A proline on one of the target's strands lay at the heart of this site, with glutamates and an aspartate on the neighbouring loops and arginines further along the surface. The target was a clan AA aspartic protease from Thermoproteota, possibly one domain of the full protein, and the binder was an 86-residue miniprotein. All structures and binding effects described here were predicted by computer, and none was measured in a laboratory.

Target sequence: MSRRSKLRLRYRYEMNGINGEGEQIPDIPVVYLVLESQRARARGPAVVDTGFDGGVYPNIQVVRILKGMRPEKIKNLDHPLYGLVPCEVFRVKASLLDPSSKREVPLGLVNVYTPVEPEFLADEVLIGREVLNKLRLELDGEWVVVECSHARIEE

Starting binder: MKSEKAKSLVELFEKFAENVEVEVFEEVEEKNLKMKVEEEEDGDHVIVTVSIYGKDGKELLRVRGRVPKENINRFRRILRWSEIEN

Backbone model:
Amino acid sequence: MSRRSKLRLRYRYEMNGINGEGEQIPDIPVVYLVLESQRARARGPAVVDTGFDGGVYPNIQVVRILKGMRPEKIKNLDHPLYGLVPCEVFRVKASLLDPSSKREVPLGLVNVYTPVEPEFLADEVLIGREVLNKLRLELDGEWVVVECSHARIEE
Amino acid sequence: MKSEKAKSLVELFEKFAENVEVEVFEEVEEKNLKMKVEEEEDGDHVIVTVSIYGKDGKELLRVRGRVPKENINRFRRILRWSEIEN
Repeated sequence: MSRRSKLRLRYRYEMNGINGEGEQIPDIPVVYLVLESQRARARGPAVVDTGFDGGVYPNIQVVRILKGMRPEKIKNLDHPLYGLVPCEVFRVKASLLDPSSKREVPLGLVNVYTPVEPEFLADEVLIGREVLNKLRLELDGEWVVVECSHARIEE
Repeated sequence: MKSEKAKSLVELFEKFAENVEVEVFEEVEEKNLKMKVEEEEDGDHVIVTVSIYGKDGKELLRVRGRVPKENINRFRRILRWSEIEN
């Protein structure tokens, strides 16, 4: 039986710049992640991507903390431009970071999908449905609101 | 250069910036690092300088490059991953 706790996080959408035609690119929904291996910790903004089937899709900085870890498996991700992209899947301890209080809200172990070929790494870290589907999430163009049940978020 | 953090930082600049200059003053350790970011507007670019300091305040590494303004918000967001604790 889950015990309810009121863990409510808010993140402001971030500006995403101006395109080559001088138009404002729509602001982007971002949360803050902490990813931790036995060897290292990394924290930073992750783009909320409900179109991504996986857990976390890394950039090069995140790959740094995976150094020395053994992948759980290799799995193909279906990439809209590249087709099937083989990825090494790593189990990594993750938390959401509350930037105001600096508190870390545990998410348990998440899958990090690291492309075997480095040219397929993302520039920005993505958080996908394997994680997002465990959360109550509100996206309104200005705020990302995440509600977490302490007892429902395990490894 | 032995530090994975320093290598990742240089790689980020090489991908997003022009005229990348890397100055290594001492070997960068993986722990007890502080990072300083300075920006200067230069027309349609932003000149970004990132300095890495050891715990004694000595500058260990400086990376500088010109980032197009259309990419600066993405660059800044990605760069925040490089502010990783020891």

That proline was the target's P45. In the starting model, the binder's W81 lay against it, while R77 and R80 on binder helix 2 paired with the target's E14. Binder helix 1 touched the target's R64, K67 and D123. Each step applied one or more swaps to the incumbent, the best design up to that point.

## Step 1: N73H/R77M

By the model's reckoning, N73H/R77M was a weaker binder than the incumbent. The binder's R77 had formed salt bridges with the target's E14 and E124 and hydrogen bonds with N16 and the M15 backbone. Methionine, being uncharged, merely rested against P45 and E124. H73 gained a hydrogen bond to the target's M15 backbone, but that probably could not replace the arginine's network. The incumbent stayed.

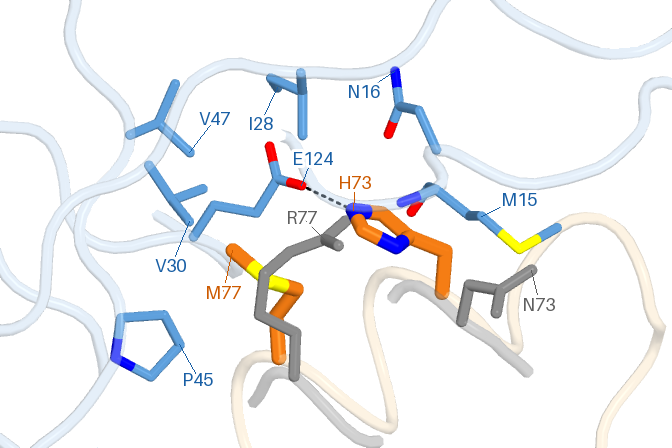
N73H/R77M near target M15, N16, P45 and E124, with old side chains in gray, new ones in orange and target residues in blue. The close-ups each come from a single predicted structure, whose polar contacts are dashed; the discussion ignores those that don't recur across predictions.

## Step 2: E4Y

Binding was computed for E4Y, which neither helped nor hurt appreciably. On binder helix 1, tyrosine kept the glutamate's contact with the target's R64 but gave up its salt bridge to K67. That ion pair apparently contributed little, as is common where water competes for charges. E4 was retained.

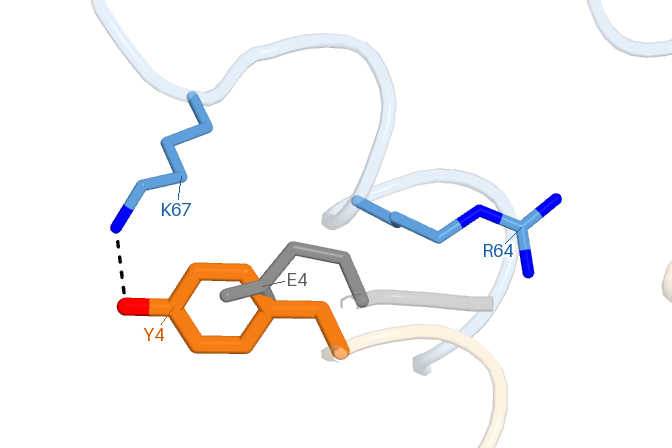
E4Y beside target R64 and K67.

## Step 3: K5Q/I84F

Introducing K5Q/I84F left the predicted affinity about the same. The binder's K5 had leaned on the target's R64, and I84, on the binder's last strand, had only grazed R43 and R64. Neither replacement made a lasting contact, so there seemed little lost or gained. Neither was kept.

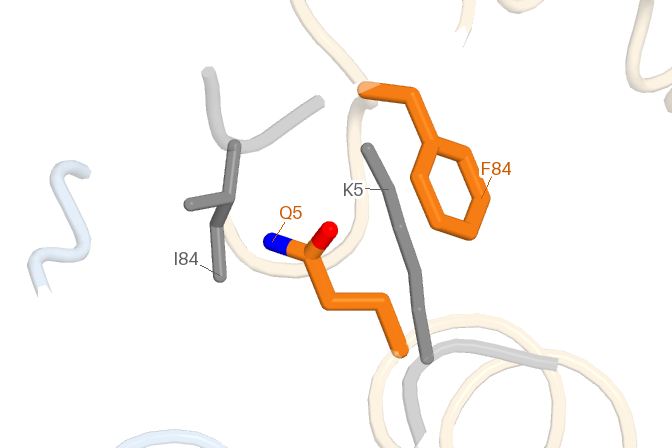
K5Q/I84F, with the old binder laid onto the new pose and no target residue near enough to draw.

## Step 4: S82D

The model judged S82D a stronger binder than the incumbent. Serine, on the binder's last strand, had scarcely reached the target's Q61. Aspartate formed a salt bridge with the target's R43, and the two backbones hydrogen-bonded as paired strands do. The binder's E83 also gained a salt bridge to target R64 and contact with I65. This lone swap earned the credit, probably because its charge drew the strand onto a basic surface. S82D was carried forward.

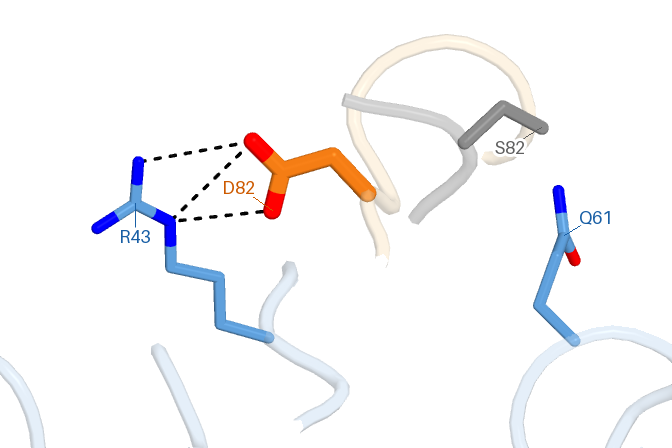
S82D with target R43 and Q61.

## Step 5: R74K/N86Q

When R74K/N86Q was evaluated, predicted binding was essentially unchanged. On binder helix 2, lysine preserved the positive charge, with the salt bridge shifting from the target's E124 to D123. At the binder's C-terminus, glutamine kept the backbone pairing with target R39 and traded hydrogen bonds to the S37 and Q38 backbones for one to E36. These looked like even exchanges, and the incumbent stood.

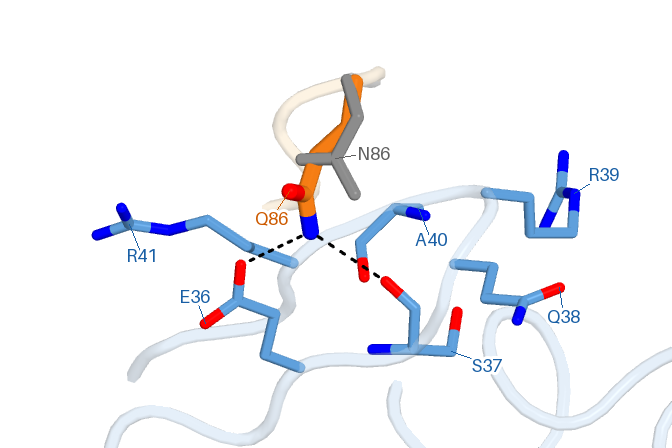
N86Q along the target stretch from E36 to R41.

## Step 6: R77M/R80E

Introducing R77M/R80E sharply lowered the predicted affinity. Methionine again lacked R77's polar network. The binder's E80 still hydrogen-bonded to the target's Y32 and touched P45, but R80's salt bridge to E14 was gone. The target's E14 had thus lost both arginine partners and acquired an acidic neighbour, a plausible reason for so large a drop. Both arginines stayed.

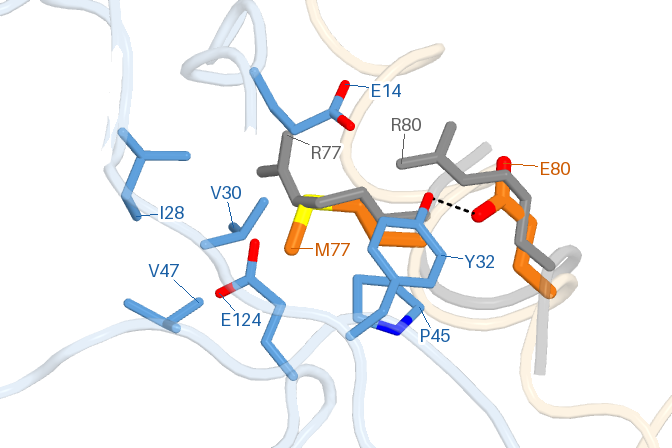
R77M/R80E near target E14, Y32, P45 and E124.

## Step 7: K15R/R74Y

The K15R/R74Y variant was modelled as a much weaker binder than the incumbent. On binder helix 1, arginine kept the lysine's salt bridge to the target's D123 but not its close packing. The binder's Y74 touched target E124 without the former salt bridge, and binder N73 lost a hydrogen bond to the target's G17 backbone. Less positive charge beside the acidic loop may have mattered, though these modest changes did not fully explain the size of the loss. The pair was discarded.

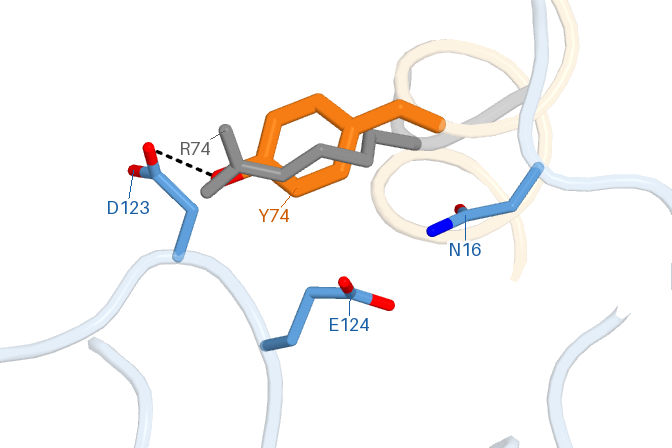
R74Y near target N16, D123 and E124.

## Step 8: F16S/W81N

Computed binding suffered with F16S/W81N. The binder's W81 had spread across the target's A42 to P45, Q61, V62 and V125, and hydrogen-bonded to the P45 backbone. Asparagine touched only Q61. On binder helix 1, S16 lost the phenylalanine's contact with target D123. Giving up the broad indole surface was the likelier cost, although both swaps removed an aromatic ring. Neither was adopted.

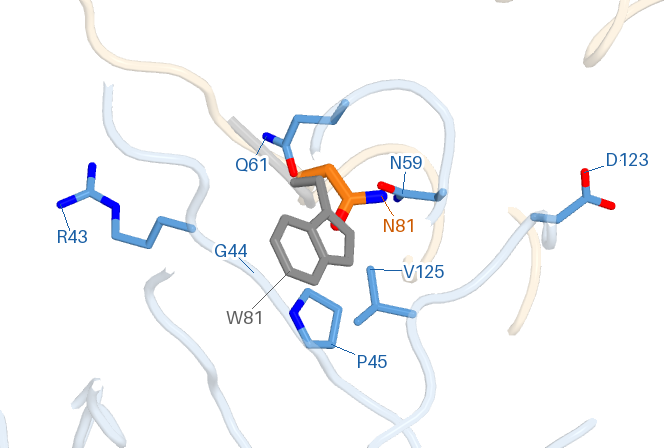
W81N among target R43, G44, P45, Q61 and V125.

## Step 9: E70Q/N73D

Introducing E70Q/N73D raised the predicted affinity. Both positions lay on binder helix 2, facing the target's loop from M15 to I18. Q70 settled against I18, which the glutamate had only brushed. D73 kept the hydrogen bond to the G17 backbone and packed against G17 too, while the binder's R77 reached target I28 and V30. Neutral glutamine may have suited the nonpolar isoleucine, and a carboxylate is a good partner for backbone NH groups, but the contributions could not be separated. Both swaps entered the incumbent.

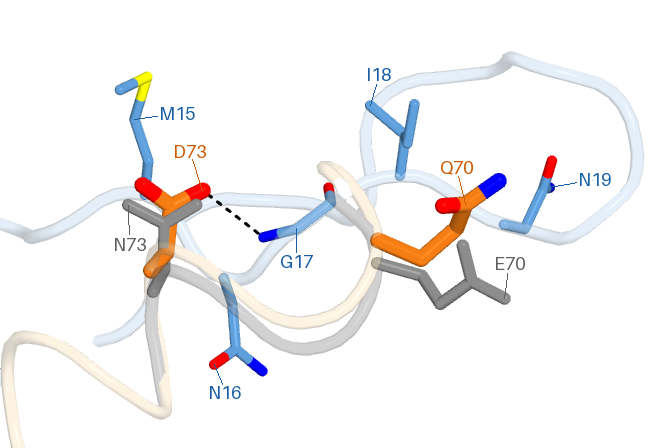
E70Q/N73D against the target loop from M15 to N19.

## Step 10: W81T/I84Y

By the model's estimate, W81T/I84Y bound less well than the incumbent. Of the tryptophan's target partners, the binder's T81 retained only Q61. Y84 kept the backbone pairing with the target's R41 and added packing and another hydrogen bond there. As in step 8, a small polar residue left the surface around P45 without the indole, which probably outweighed those additions. The incumbent was unchanged.

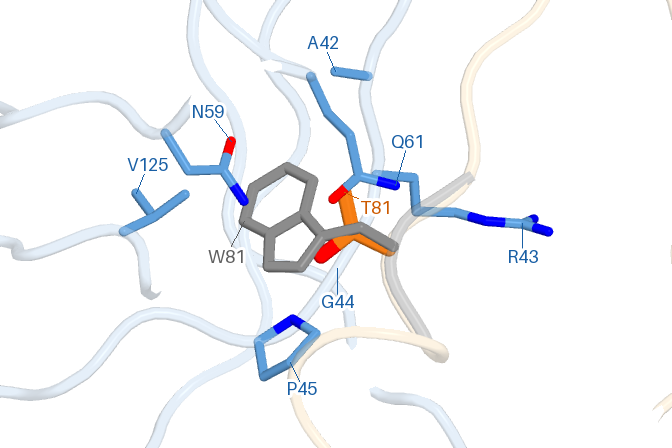
W81T among target A42, R43, G44, P45, Q61 and V125.

## Step 11: R77M/E83Y

Binding was modelled for R77M/E83Y, which hurt it. The binder's M77 touched the target's E14, P45 and E124 without salt bridges or hydrogen bonds. Y83 lay against target A40, R64 and I65, but forfeited the glutamate's salt bridge to R64. At both positions, packing seemed a poor substitute for complementary charge, although R77M had never been tested alone. Both swaps were dropped.

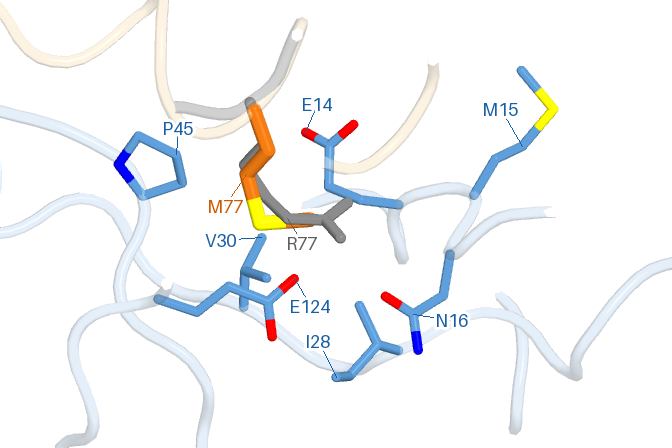
R77M near target E14, M15, N16, P45 and E124.

## Step 12: Q70L/E83P

Introducing Q70L/E83P cut the predicted affinity severely. The binder's L70 kept contact with the target's I18, reached Q24 and made a backbone hydrogen bond with G17. P83, however, lost the R64 salt bridge and the I65 contact. Proline lacks a backbone NH and may have distorted the binder's strand. Elsewhere, binder D73 came close to the like-charged target E14, and binder helix 1 lost contacts with target R64 and D123, suggesting a wider shift in the pose. The variant was set aside.

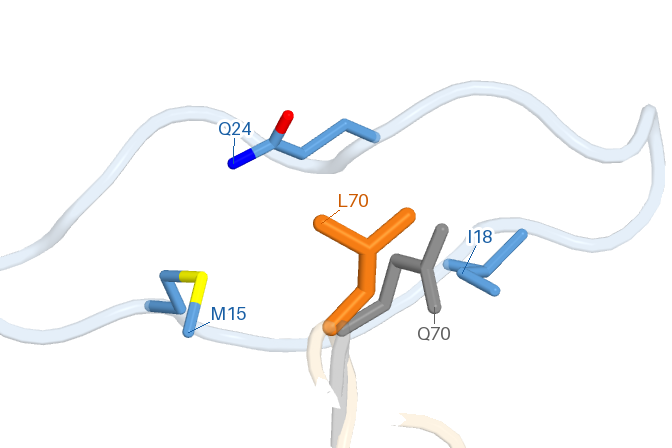
Q70L near target M15, I18 and Q24, with the old binder laid onto the new pose.

## Step 13: S8W/N86Y

According to the model, S8W/N86Y was a stronger binder than the incumbent. On binder helix 1, tryptophan exchanged the serine's hydrogen bond to target R64 for packing on I60 and Q61. At the binder's C-terminus, tyrosine kept the backbone pairing with target R39, hydrogen-bonded to E36 and lay along E36 and Q38 to R41. Both rings plausibly buried more surface, though neither could be credited individually. Both were carried forward.

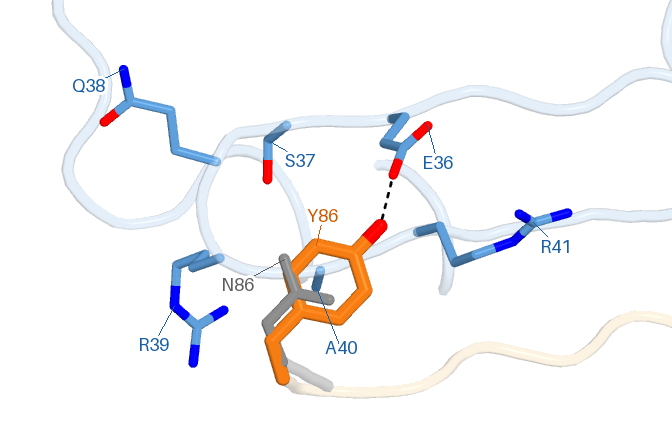
N86Y along the target stretch from E36 to R41.

## Step 14: W8T/Y86N

Evaluating W8T/Y86N showed a loss in predicted binding. The binder's T8 still touched the target's I60 and Q61 and hydrogen-bonded to R64. N86 bonded to the target's S37 and Q38 backbones, but lost E36, R41 and the backbone pairing with R39. The result supported the value of the two rings without showing which mattered more, and both were retained.

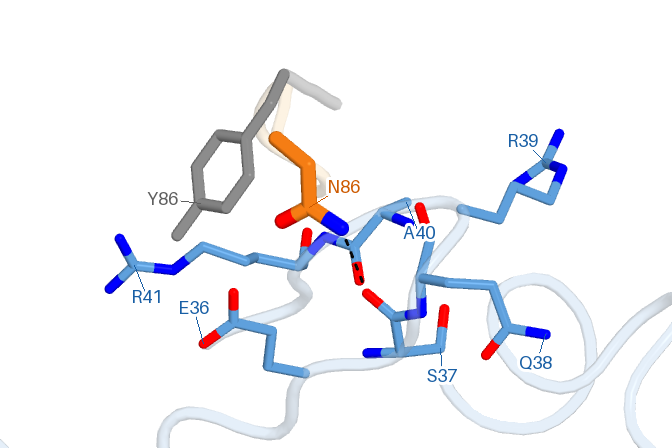
Y86N beside target E36 to R41, with the old binder laid onto the new pose.

## Step 15: K15H/Y86D

Introducing K15H/Y86D greatly reduced the computed affinity. The binder's H15, probably uncharged, offered the target's D123 a hydrogen bond in place of a salt bridge. D86 held no persistent contact, perhaps repelled by the target's E36, and binder E85 lost its salt bridge to target R39. Two separate parts of the interface seemed to have loosened together, and the incumbent remained.

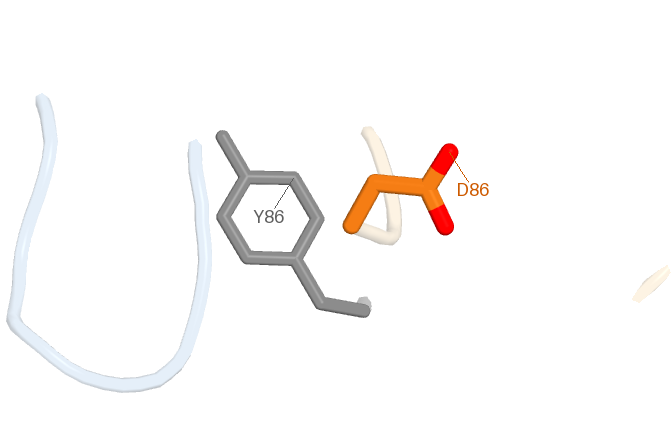
Y86D, with the old binder laid onto the new pose and no target residue near enough to draw.

## Step 16: K15Y/Y86K

The model rated K15Y/Y86K a far weaker binder than the incumbent. The binder's Y15 hardly reached the target's D123. K86 formed a salt bridge with target E36 and kept much of the tyrosine's packing, but the backbone pairing with R39 disappeared, as did binder E85's salt bridge to it. Every variant replacing K15 had fared much worse, suggesting that lysine fitted D123 particularly well, though each carried a second swap. Neither change was kept.

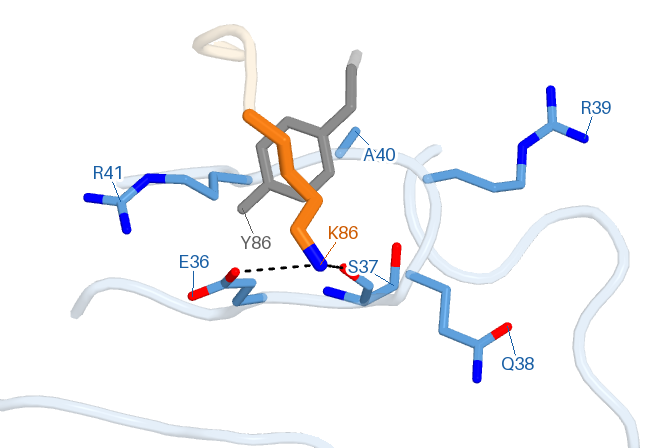
Y86K along the target stretch from E36 to R41.

## What the target favored

The best design came from step 13 and carried S8W/E70Q/N73D/S82D/N86Y. It was predicted to bind far better than the start, with a confidently modelled interface.

Final binder: MKSEKAKWLVELFEKFAENVEVEVFEEVEEKNLKMKVEEEEDGDHVIVTVSIYGKDGKELLRVRGRVPKQNIDRFRRILRWDEIEY

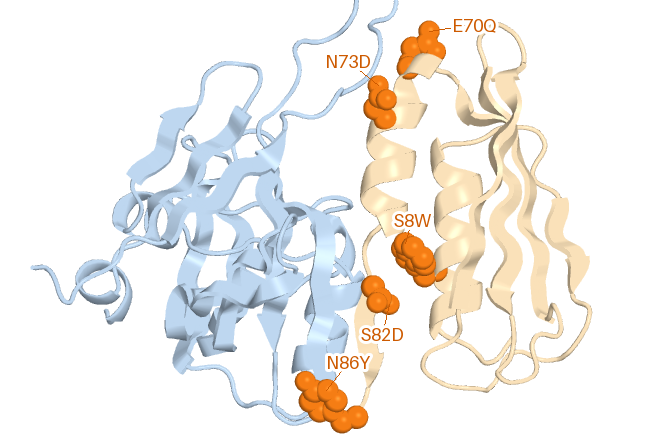
The final complex, with the target in pale blue, the binder in pale orange and side chains that differ from the start as orange spheres.

The predictions favored a large aromatic side chain at binder position 81, covering the target's P45 and its neighbours. Around it, they favored matching charges: binder arginines at 77 and 80 for the target's acidic E14 and E124 patch, and lysine at 15 for D123. The binder's last strand did best paired with the target's backbone and carrying acids at 82, 83 and 85, opposite target R43, R64 and R39. Of these preferences, only aspartate at 82 was established by a lone swap.

At the edges, the predictions favored binder Q70 with D73 against the target loop around G17, and W8 with Y86 against the target's I60 and E36 regions. Binder positions 4, 5 and 84 appeared tolerant, and 74 accepted lysine. The changes to avoid, all inferred from paired swaps, were shrinking W81, replacing K15, removing positive charge from helix 2, putting proline at 83, and placing a charged residue at 86.